# A nanobody against a bacterial Fe2OG dioxygenase domain

The starting design is a 123-residue nanobody set against the strands and nearby loops of a bacterial Fe2OG dioxygenase domain-containing protein. All structures and outcomes here come from computer prediction, not measurement.

Target sequence: MYYLMGISLEEKIKKNFNLENSFDQVIINEYEPGQGISNHIDCVSCFEDIIISVSLLSSCVMQFSKDREQQEILLQPRSLLLLSGEARYHWKHGIKAVKNDKWSDTIIPRKRRISITFRKIKE

Starting nanobody: QVQLQESGGGLVQAGSSLRLACAATGSDFIIVFMGWYRQAPGKQRGMVAIIFISGVTLYADSVKGRFTISRDNAKNTVYLQMNSLKPEDTATYYCHAFVLPEEGGKFESGNYWGQGTQVTVSS

Folding the sequences together gives this model.
């Protein structure tokens, strides 16, 4: 078992949240070094308020941006990212298409990473 | 392959406690999350409590404050401590896990279910 990754915006991962329905969509993505995903907000009209993403195998730096603000989070293997509230609706998130991440004063080589995203489809 | 084995169900009086256990057995798997669902006659199966690989827990509103999910990683076992039981908690309780194969595993990722254990709460 590993520690919760906190999203600094509101520490959403540590808050109890009300999830009365099970998730009904699971997306498994594989990333090789050099692969990423452009900054985006998950479809507002498609999915309910809470999105959960579990990281496995390797770490990567995820970027969050809103207007002129930027934040970075190191997604470690076996960690959980919960997106709700402002992080779900107002901050774009993405992963740079690079082979190495810079985190603090270190260079972290990218390796094969798996993410598992859980969402509930609206309707 | 992964197999889930529940134990701990039974017939109890309202206000009593029960502790359910679910052991995951097999090899070459990663449990992304594990937990408990329940189904009463004539109703759909609903989430009761989930614990993710990160240690984050989720609860249905109807059980918050009364039920506690916990995990023993050494045994790949989750427990559901059910306190202050009510007649409306009467249901078949199913252990559930979302599982990925580890490197070398030869089964598909997905949902695995136990056989279910009956909990009956009399008034």
């Amino acid at each position: 078992m590993y520690y919760l990754m906190g999203i600094s915006l509101e520490e959403k991962i540590k808050k109890n949240f009300n999830l009365e329905n099970s998730f009904d969509q699971v997306i498994i993505n594989e990333y090789e070094p050099g692969q990423g995903i452009s900054n985006h907000i998950d479809c507002v009209s498609c999915f309910e308020d809470i999105i959960i993403s579990v990281s496995l195998l390797s770490s990567c730096v995820m970027q969050f941006s809103k207007d002129r603000e930027q934040q970075e989070i190191l997604l470690q293997p076996r960690s959980l990212l919960l997106l709700s509230g402002e992080a779900r609706y107002h901050w774009k998130h993405g992963i740079k298409a690079v082979k190495n991440d810079k985190w603090s004063d270190t260079i972290i080589p990218r390796k094969r990473r798996i993410s598992i995203t859980f969402r509930k489809i609206k309707e | 392959q992964v197999q889930l084995q529940e134990s701990g169900g039974g017939l109890v009086q309202a206000g009593s406690s029960l502790r359910l256990a679910c052991a995951a057995t097999g090899s070459d798997f990663i449990i992304v999350f594990m937990g408990w669902y329940r189904q009463a006659p004539g109703k759909q199966r609903g989430m009761v409590a989930i614990i993710f690989i990160s240690g984050v827990t989720l609860y249905a509103d109807s059980v918050k404050g009364r039920f506690t999910i916990s995990r023993d990683n050494a045994k790949n076992t989750v427990y559901l401590q059910m306190n202050s039981l009510k007649p409306e908690d009467t249901a078949t309780y199913y252990c559930h896990a979302f599982v990925l194969p580890e490197e070398g595993g030869k089964f598909e990722s997905g949902n695995y279910w136990g056989q279910g254990t009956q909990v009956t709460v009399s008034s």

Numbering runs sequentially along each chain, not by an antibody scheme. In CDR2, binder F52 sits against target I52, V54, L80 and F118, flanked by I53, S54, V56 and L58. Binder V32 and F33 in CDR1 and F98 in CDR3 also meet target F118, while the framework reaches target N18, E20 and S22. Each mutant is made from and compared with the working design, the best one so far.

## CDR2 and its neighbours

What do F52L and L58V do to binding?

Result: They greatly weaken predicted binding. Binder F52 lies among four hydrophobic target residues, and L58 rests on target F17 and L19. Both replacements are smaller and may leave gaps, but the mutant has no reliable placement to confirm this.

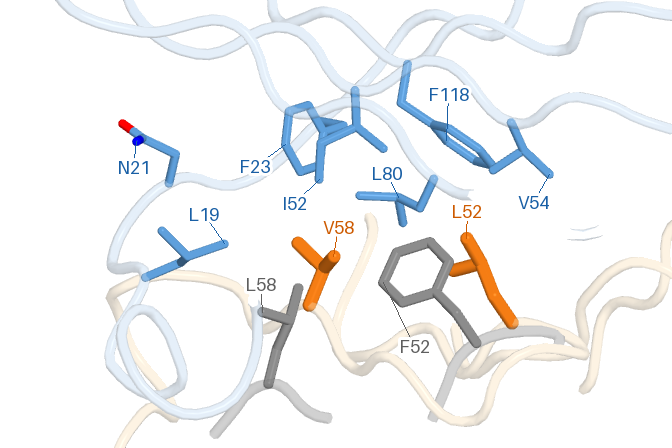
F52L and L58V near target L19, I52, V54, L80 and F118, with old side chains gray, new ones orange and target residues blue. The close-ups each come from a single predicted structure, whose polar contacts are dashed; the description keeps to bonds found in a majority of the models.

Good or bad for binding: F52Q with G55Y?

Result: Very bad, by the prediction, and the binder finds no dependable position. Glutamine brings a polar amide to F52's oily patch, while tyrosine adds bulk where G55 has no consistent target contact. Either could be responsible.

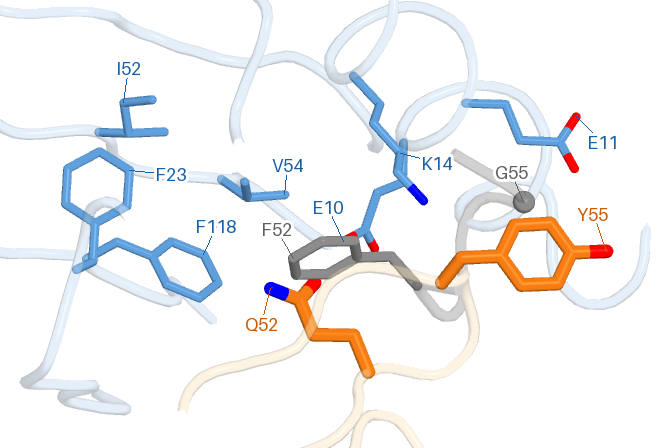
F52Q and G55Y with target residues including F23, I52, V54 and F118.

What would you expect from S54G with L100K?

Result: Expect much weaker binding. Binder S54 lies against target S79 and L80, and L100 against target I116; the mutant's placement is uncertain. Losing serine's side chain could loosen CDR2, and lysine's charge may suit an isoleucine neighbour poorly.

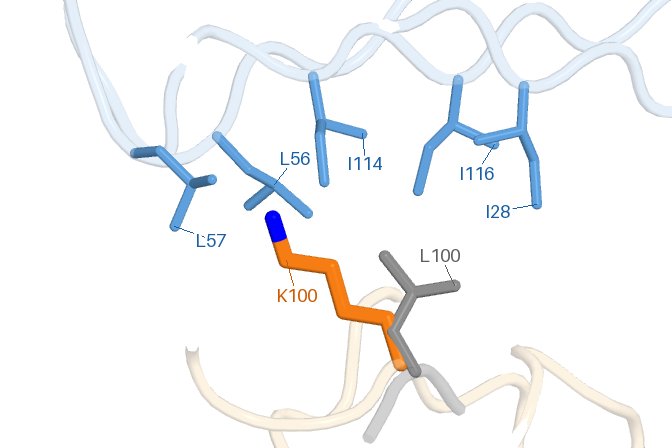
L100K laid onto the earlier pose, with target I28, I114 and I116.

Relative to the working design, would F33L with I53L raise or lower predicted binding?

Result: They are predicted to lower it sharply. Binder F33 leans on target F118, and I53 on target L56 and R78. Both positions stay hydrophobic, yet no convincing arrangement emerges, which suggests that shape matters at one or both.

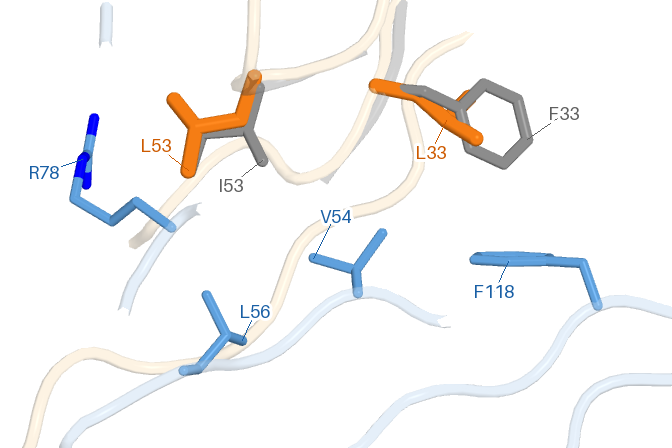
F33L and I53L laid onto the earlier pose, with target V54, L56, R78 and F118.

How do F52L and Y59R affect binding?

Result: Predicted binding falls steeply, with no settled fit. Binder Y59 only brushes target L19, whereas F52 is well surrounded. This second setback involving F52L points toward the lost ring, though the added arginine may also contribute.

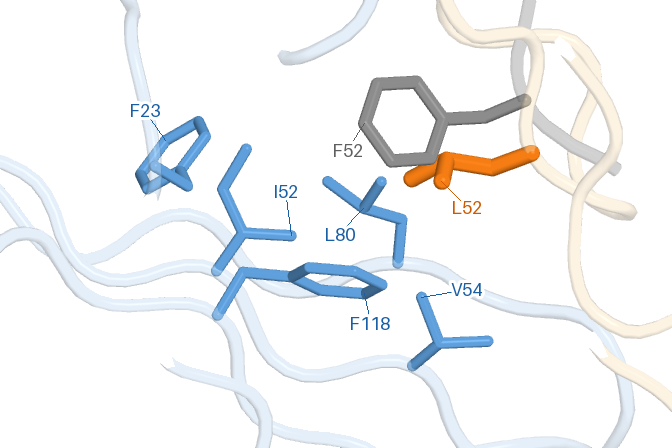
F52L with target F23, I52, V54, L80 and F118.

Is I30G good or bad for binding?

Result: Very bad, as modelled. Binder I30 in CDR1 merely grazes target L56, so its contact hardly explains why the mutant cannot be placed reliably. Glycine may make the loop too flexible or remove internal support.

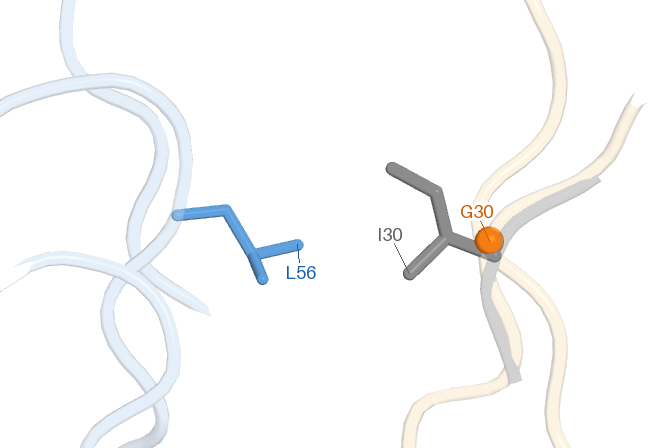
I30G laid onto the earlier pose, with target L56.

What should happen with I53V and S54Q?

Result: Expect far weaker binding, with the orientation left in doubt. Valine shortens the side chain facing target L56 and R78, and glutamine lengthens the one facing target S79 and L80. A gap, crowding or both could follow. The starting sequence remains the working design.

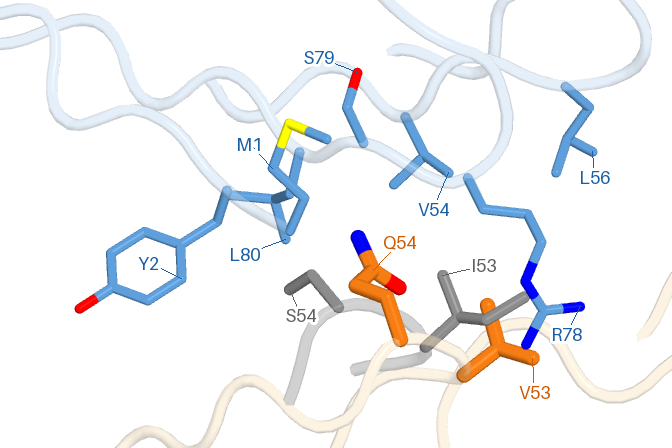
I53V and S54Q with target L56, R78, S79 and L80.

## CDR3 and the target's strands

Would F107Y raise or lower predicted binding?

Result: Neither; predicted binding stays about the same. Binder position 107 in CDR3 has no lasting target contact with either ring, so the added hydroxyl apparently has no partner here. The substitution is not kept.

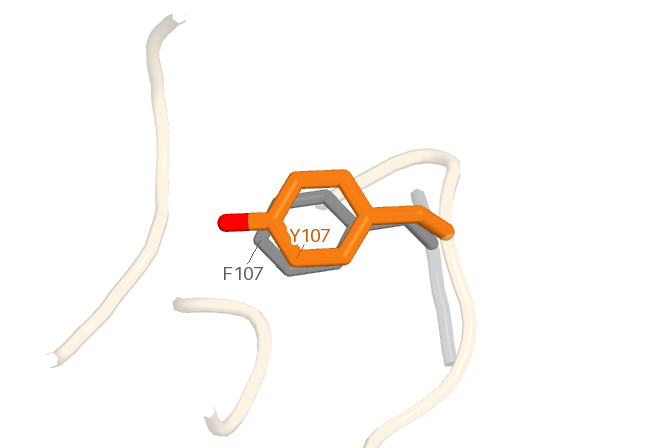
F107Y, with no target residue close enough to draw.

What do F98L and G110A do to binding?

Result: They strengthen predicted binding, and both enter the working design. Binder L98 retains the contact with target F118 but gives up target V26, while position 110 makes no consistent contact before or after. Elsewhere, binder F107 gains target I114 and binder V32 loses target V54. A smaller residue at 98 or a stiffer backbone at 110 may let CDR3 settle differently, but their effects cannot be separated.

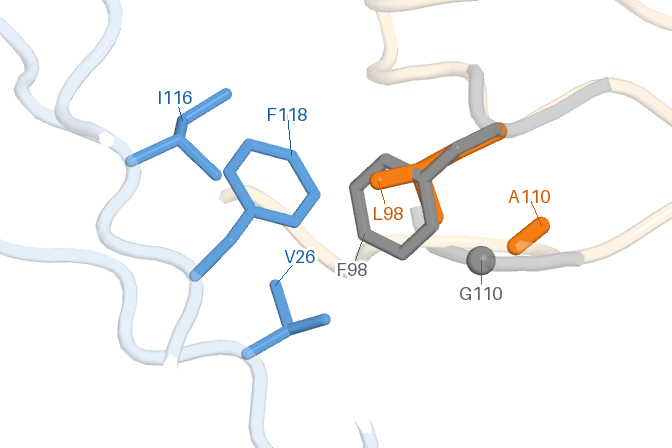
F98L and G110A with target V26, I116 and F118.

Good or bad for binding: L58K with F107L?

Result: Very bad in the prediction, which yields no trustworthy complex. Lysine puts a charge where binder L58 meets hydrophobic target F17 and L19. Leucine removes the ring that now lies against target I28, E30 and I114. Either change could be costly.

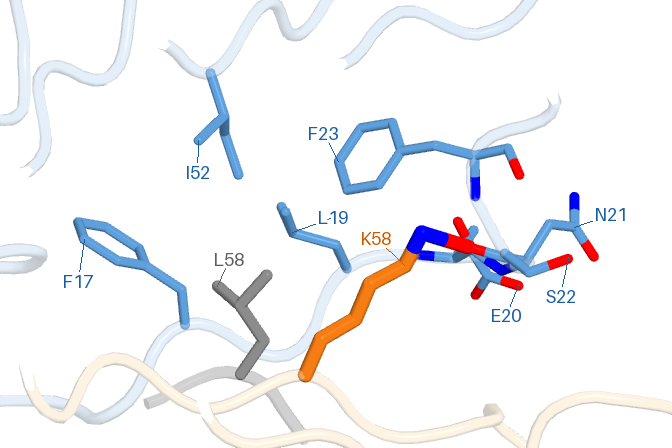
L58K with target residues including F17, L19 and F23.

## CDR2 and the surface around target F118

What would you expect from S54N alone?

Result: Expect much weaker binding. In the working design, binder S54 nestles against target S79 and L80 and makes a backbone-to-backbone hydrogen bond with target M1. The mutant has no secure placement. Asparagine is also polar, so its larger size or different backbone preferences may be the problem.

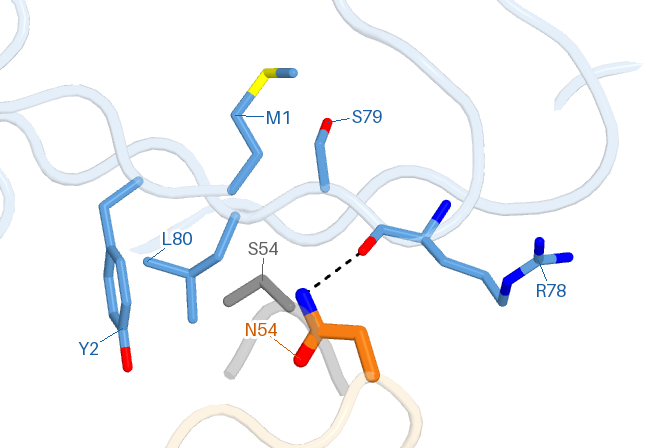
S54N with target M1, R78, S79 and L80.

Would F33Y with F52Y raise or lower predicted binding?

Result: They are expected to lower it greatly. Binder Y33 still meets target F118, and Y52 still meets target I52, L80 and F118, so the contacts do not explain the drop. One possibility is the cost of burying a hydroxyl among nonpolar side chains.

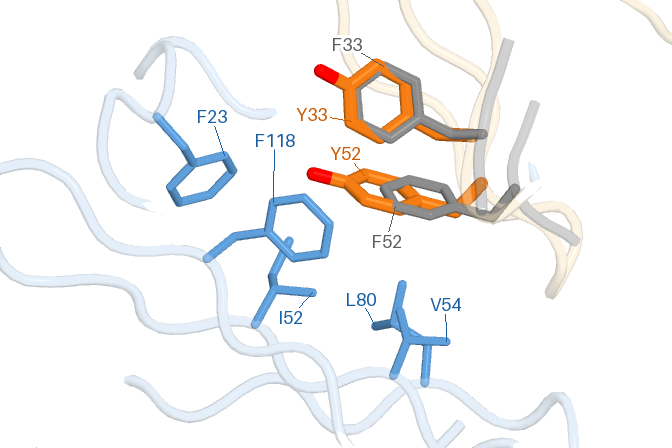
F33Y and F52Y with target F23, I52, V54, L80 and F118.

What do I53L and S54N do to binding?

Result: They weaken predicted binding severely and leave the fit unresolved. These binder positions normally cover target L56 and R78 through L80. Since S54N does comparable harm alone, this mutant says little about I53L.

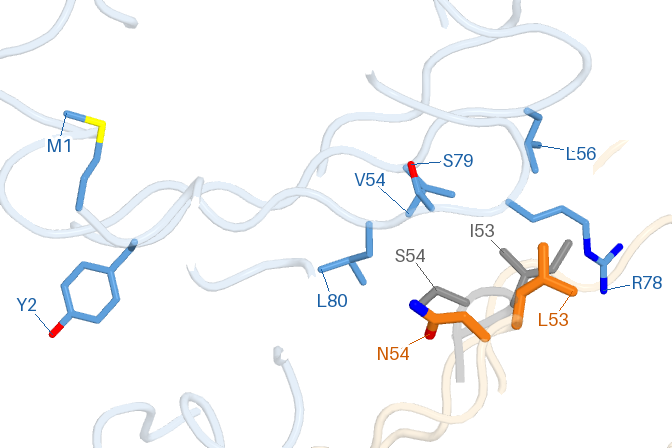
I53L and S54N with target M1, L56, R78, S79 and L80.

Is F33N with F107Y good or bad for binding?

Result: Good, by the prediction, and both substitutions are carried forward. Binder N33 only skims target F118, which F33 rested against. Binder Y107 keeps target I114, trades I28 for R112, and forms a hydrogen bond with target E30 that involves backbone. F107Y is neutral in the starting design, where that position makes no consistent contact, so any benefit may depend on CDR3's new seating. F33N could also contribute.

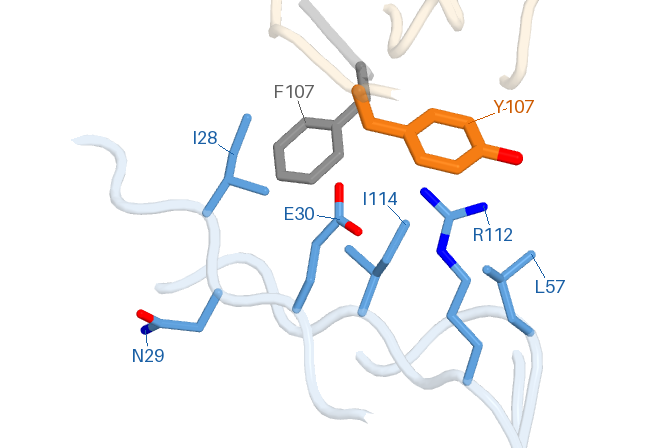
F107Y with target I28, E30, R112 and I114.

What should happen with N33Q and S54Y?

Result: Expect far weaker binding, with no clear placement. Glutamine lengthens a binder side chain at the fringe of target F118, and tyrosine puts a large ring beside target S79 and L80. Crowding at 54 would agree with the S54N result, though N33Q is not cleared.

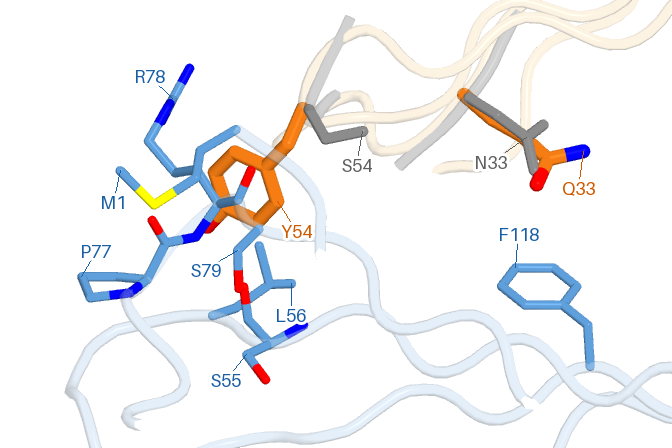
N33Q and S54Y laid onto the earlier pose, with target R78, S79 and F118.

## Around the rim of the interface

Would F29A raise or lower predicted binding?

Result: It is predicted to raise it, and the substitution joins the working design. Neither F29 nor A29 in CDR1 holds a target contact, although framework M47 now meets target S22. The effect seems indirect, perhaps a shift in the loop or in the binder's tilt.

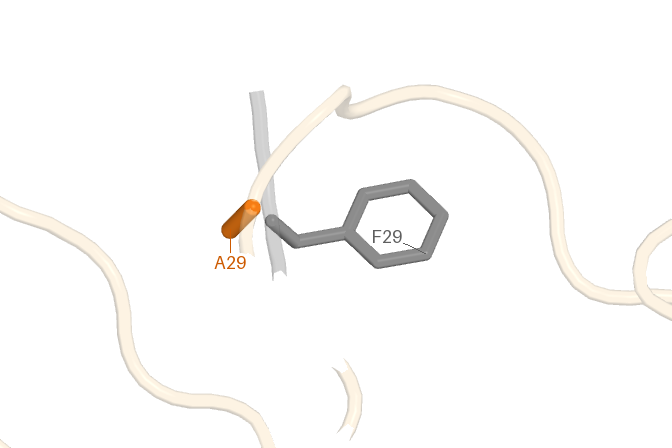
F29A, with no target residue near enough to draw.

What do Y59E and L100Y do to binding?

Result: They greatly weaken predicted binding, and no dependable complex forms. In the working design, binder Y59 makes backbone-to-backbone hydrogen bonds with target F17 and L19, and L100 fits against target I28, I114 and I116. Glutamate could in principle keep those bonds but adds a charge, while tyrosine may be too bulky for the isoleucine cluster.

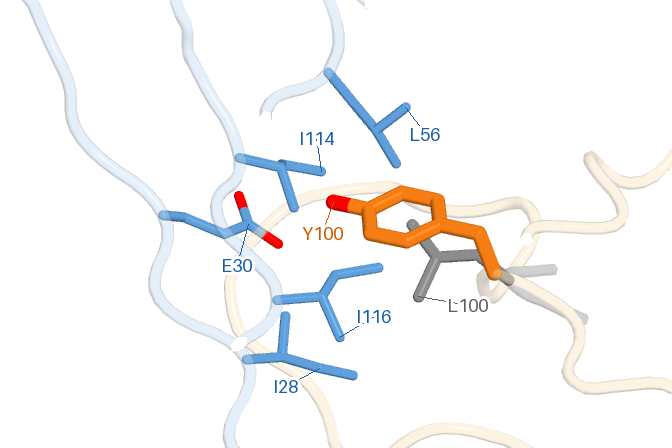
L100Y laid onto the earlier pose, with target I28, E30, I114 and I116.

## What the target asks of a binder

The best design carries F29A, F33N, F98L, F107Y and G110A. Its predicted binding is far better than the starting design's, although its modelled interface is only moderately certain.

Final sequence: QVQLQESGGGLVQAGSSLRLACAATGSDAIIVNMGWYRQAPGKQRGMVAIIFISGVTLYADSVKGRFTISRDNAKNTVYLQMNSLKPEDTATYYCHALVLPEEGGKYESANYWGQGTQVTVSS

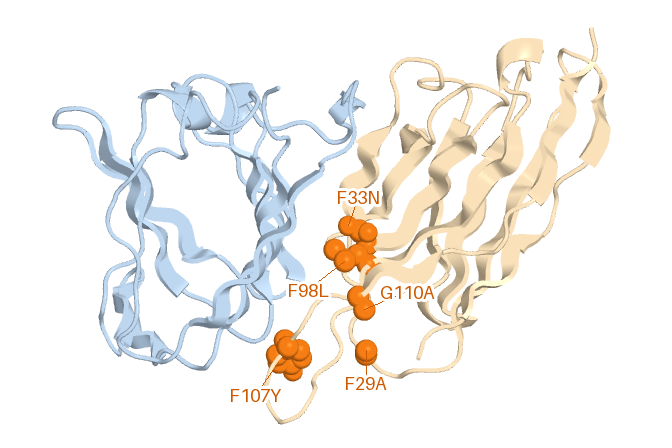
The whole final complex, with the target pale blue, the binder pale orange and the changed side chains as orange spheres.

The predictions favor a hydrophobic centre built on binder F52 against target I52, V54, L80 and F118. Around it, they favor aliphatic side chains: I30 and I53 at target L56, V32 and L98 at target F118, V56 at target L80, L58 at target F17 and L19, and L100 at the target's three isoleucines. Serine suits binder position 54, beside target S79.

Polar contacts line the rim. Binder T57 hydrogen-bonds to target N16, and Y59 pairs its backbone with target F17 and L19. Binder Y107 bonds to target E30 while lying against target L57, R112 and I114. Target R112 also forms a salt bridge with binder E102 and a hydrogen bond with binder G105. Large rings appear dispensable at binder positions 29, 33 and 98.

The clearest things to avoid are glycine at 30 and asparagine at 54, each predicted to be very costly alone. Replacing F52, I53, L58, Y59 or L100 also looks risky, even conservatively at 52, 53 and 58, though that evidence comes only from paired substitutions.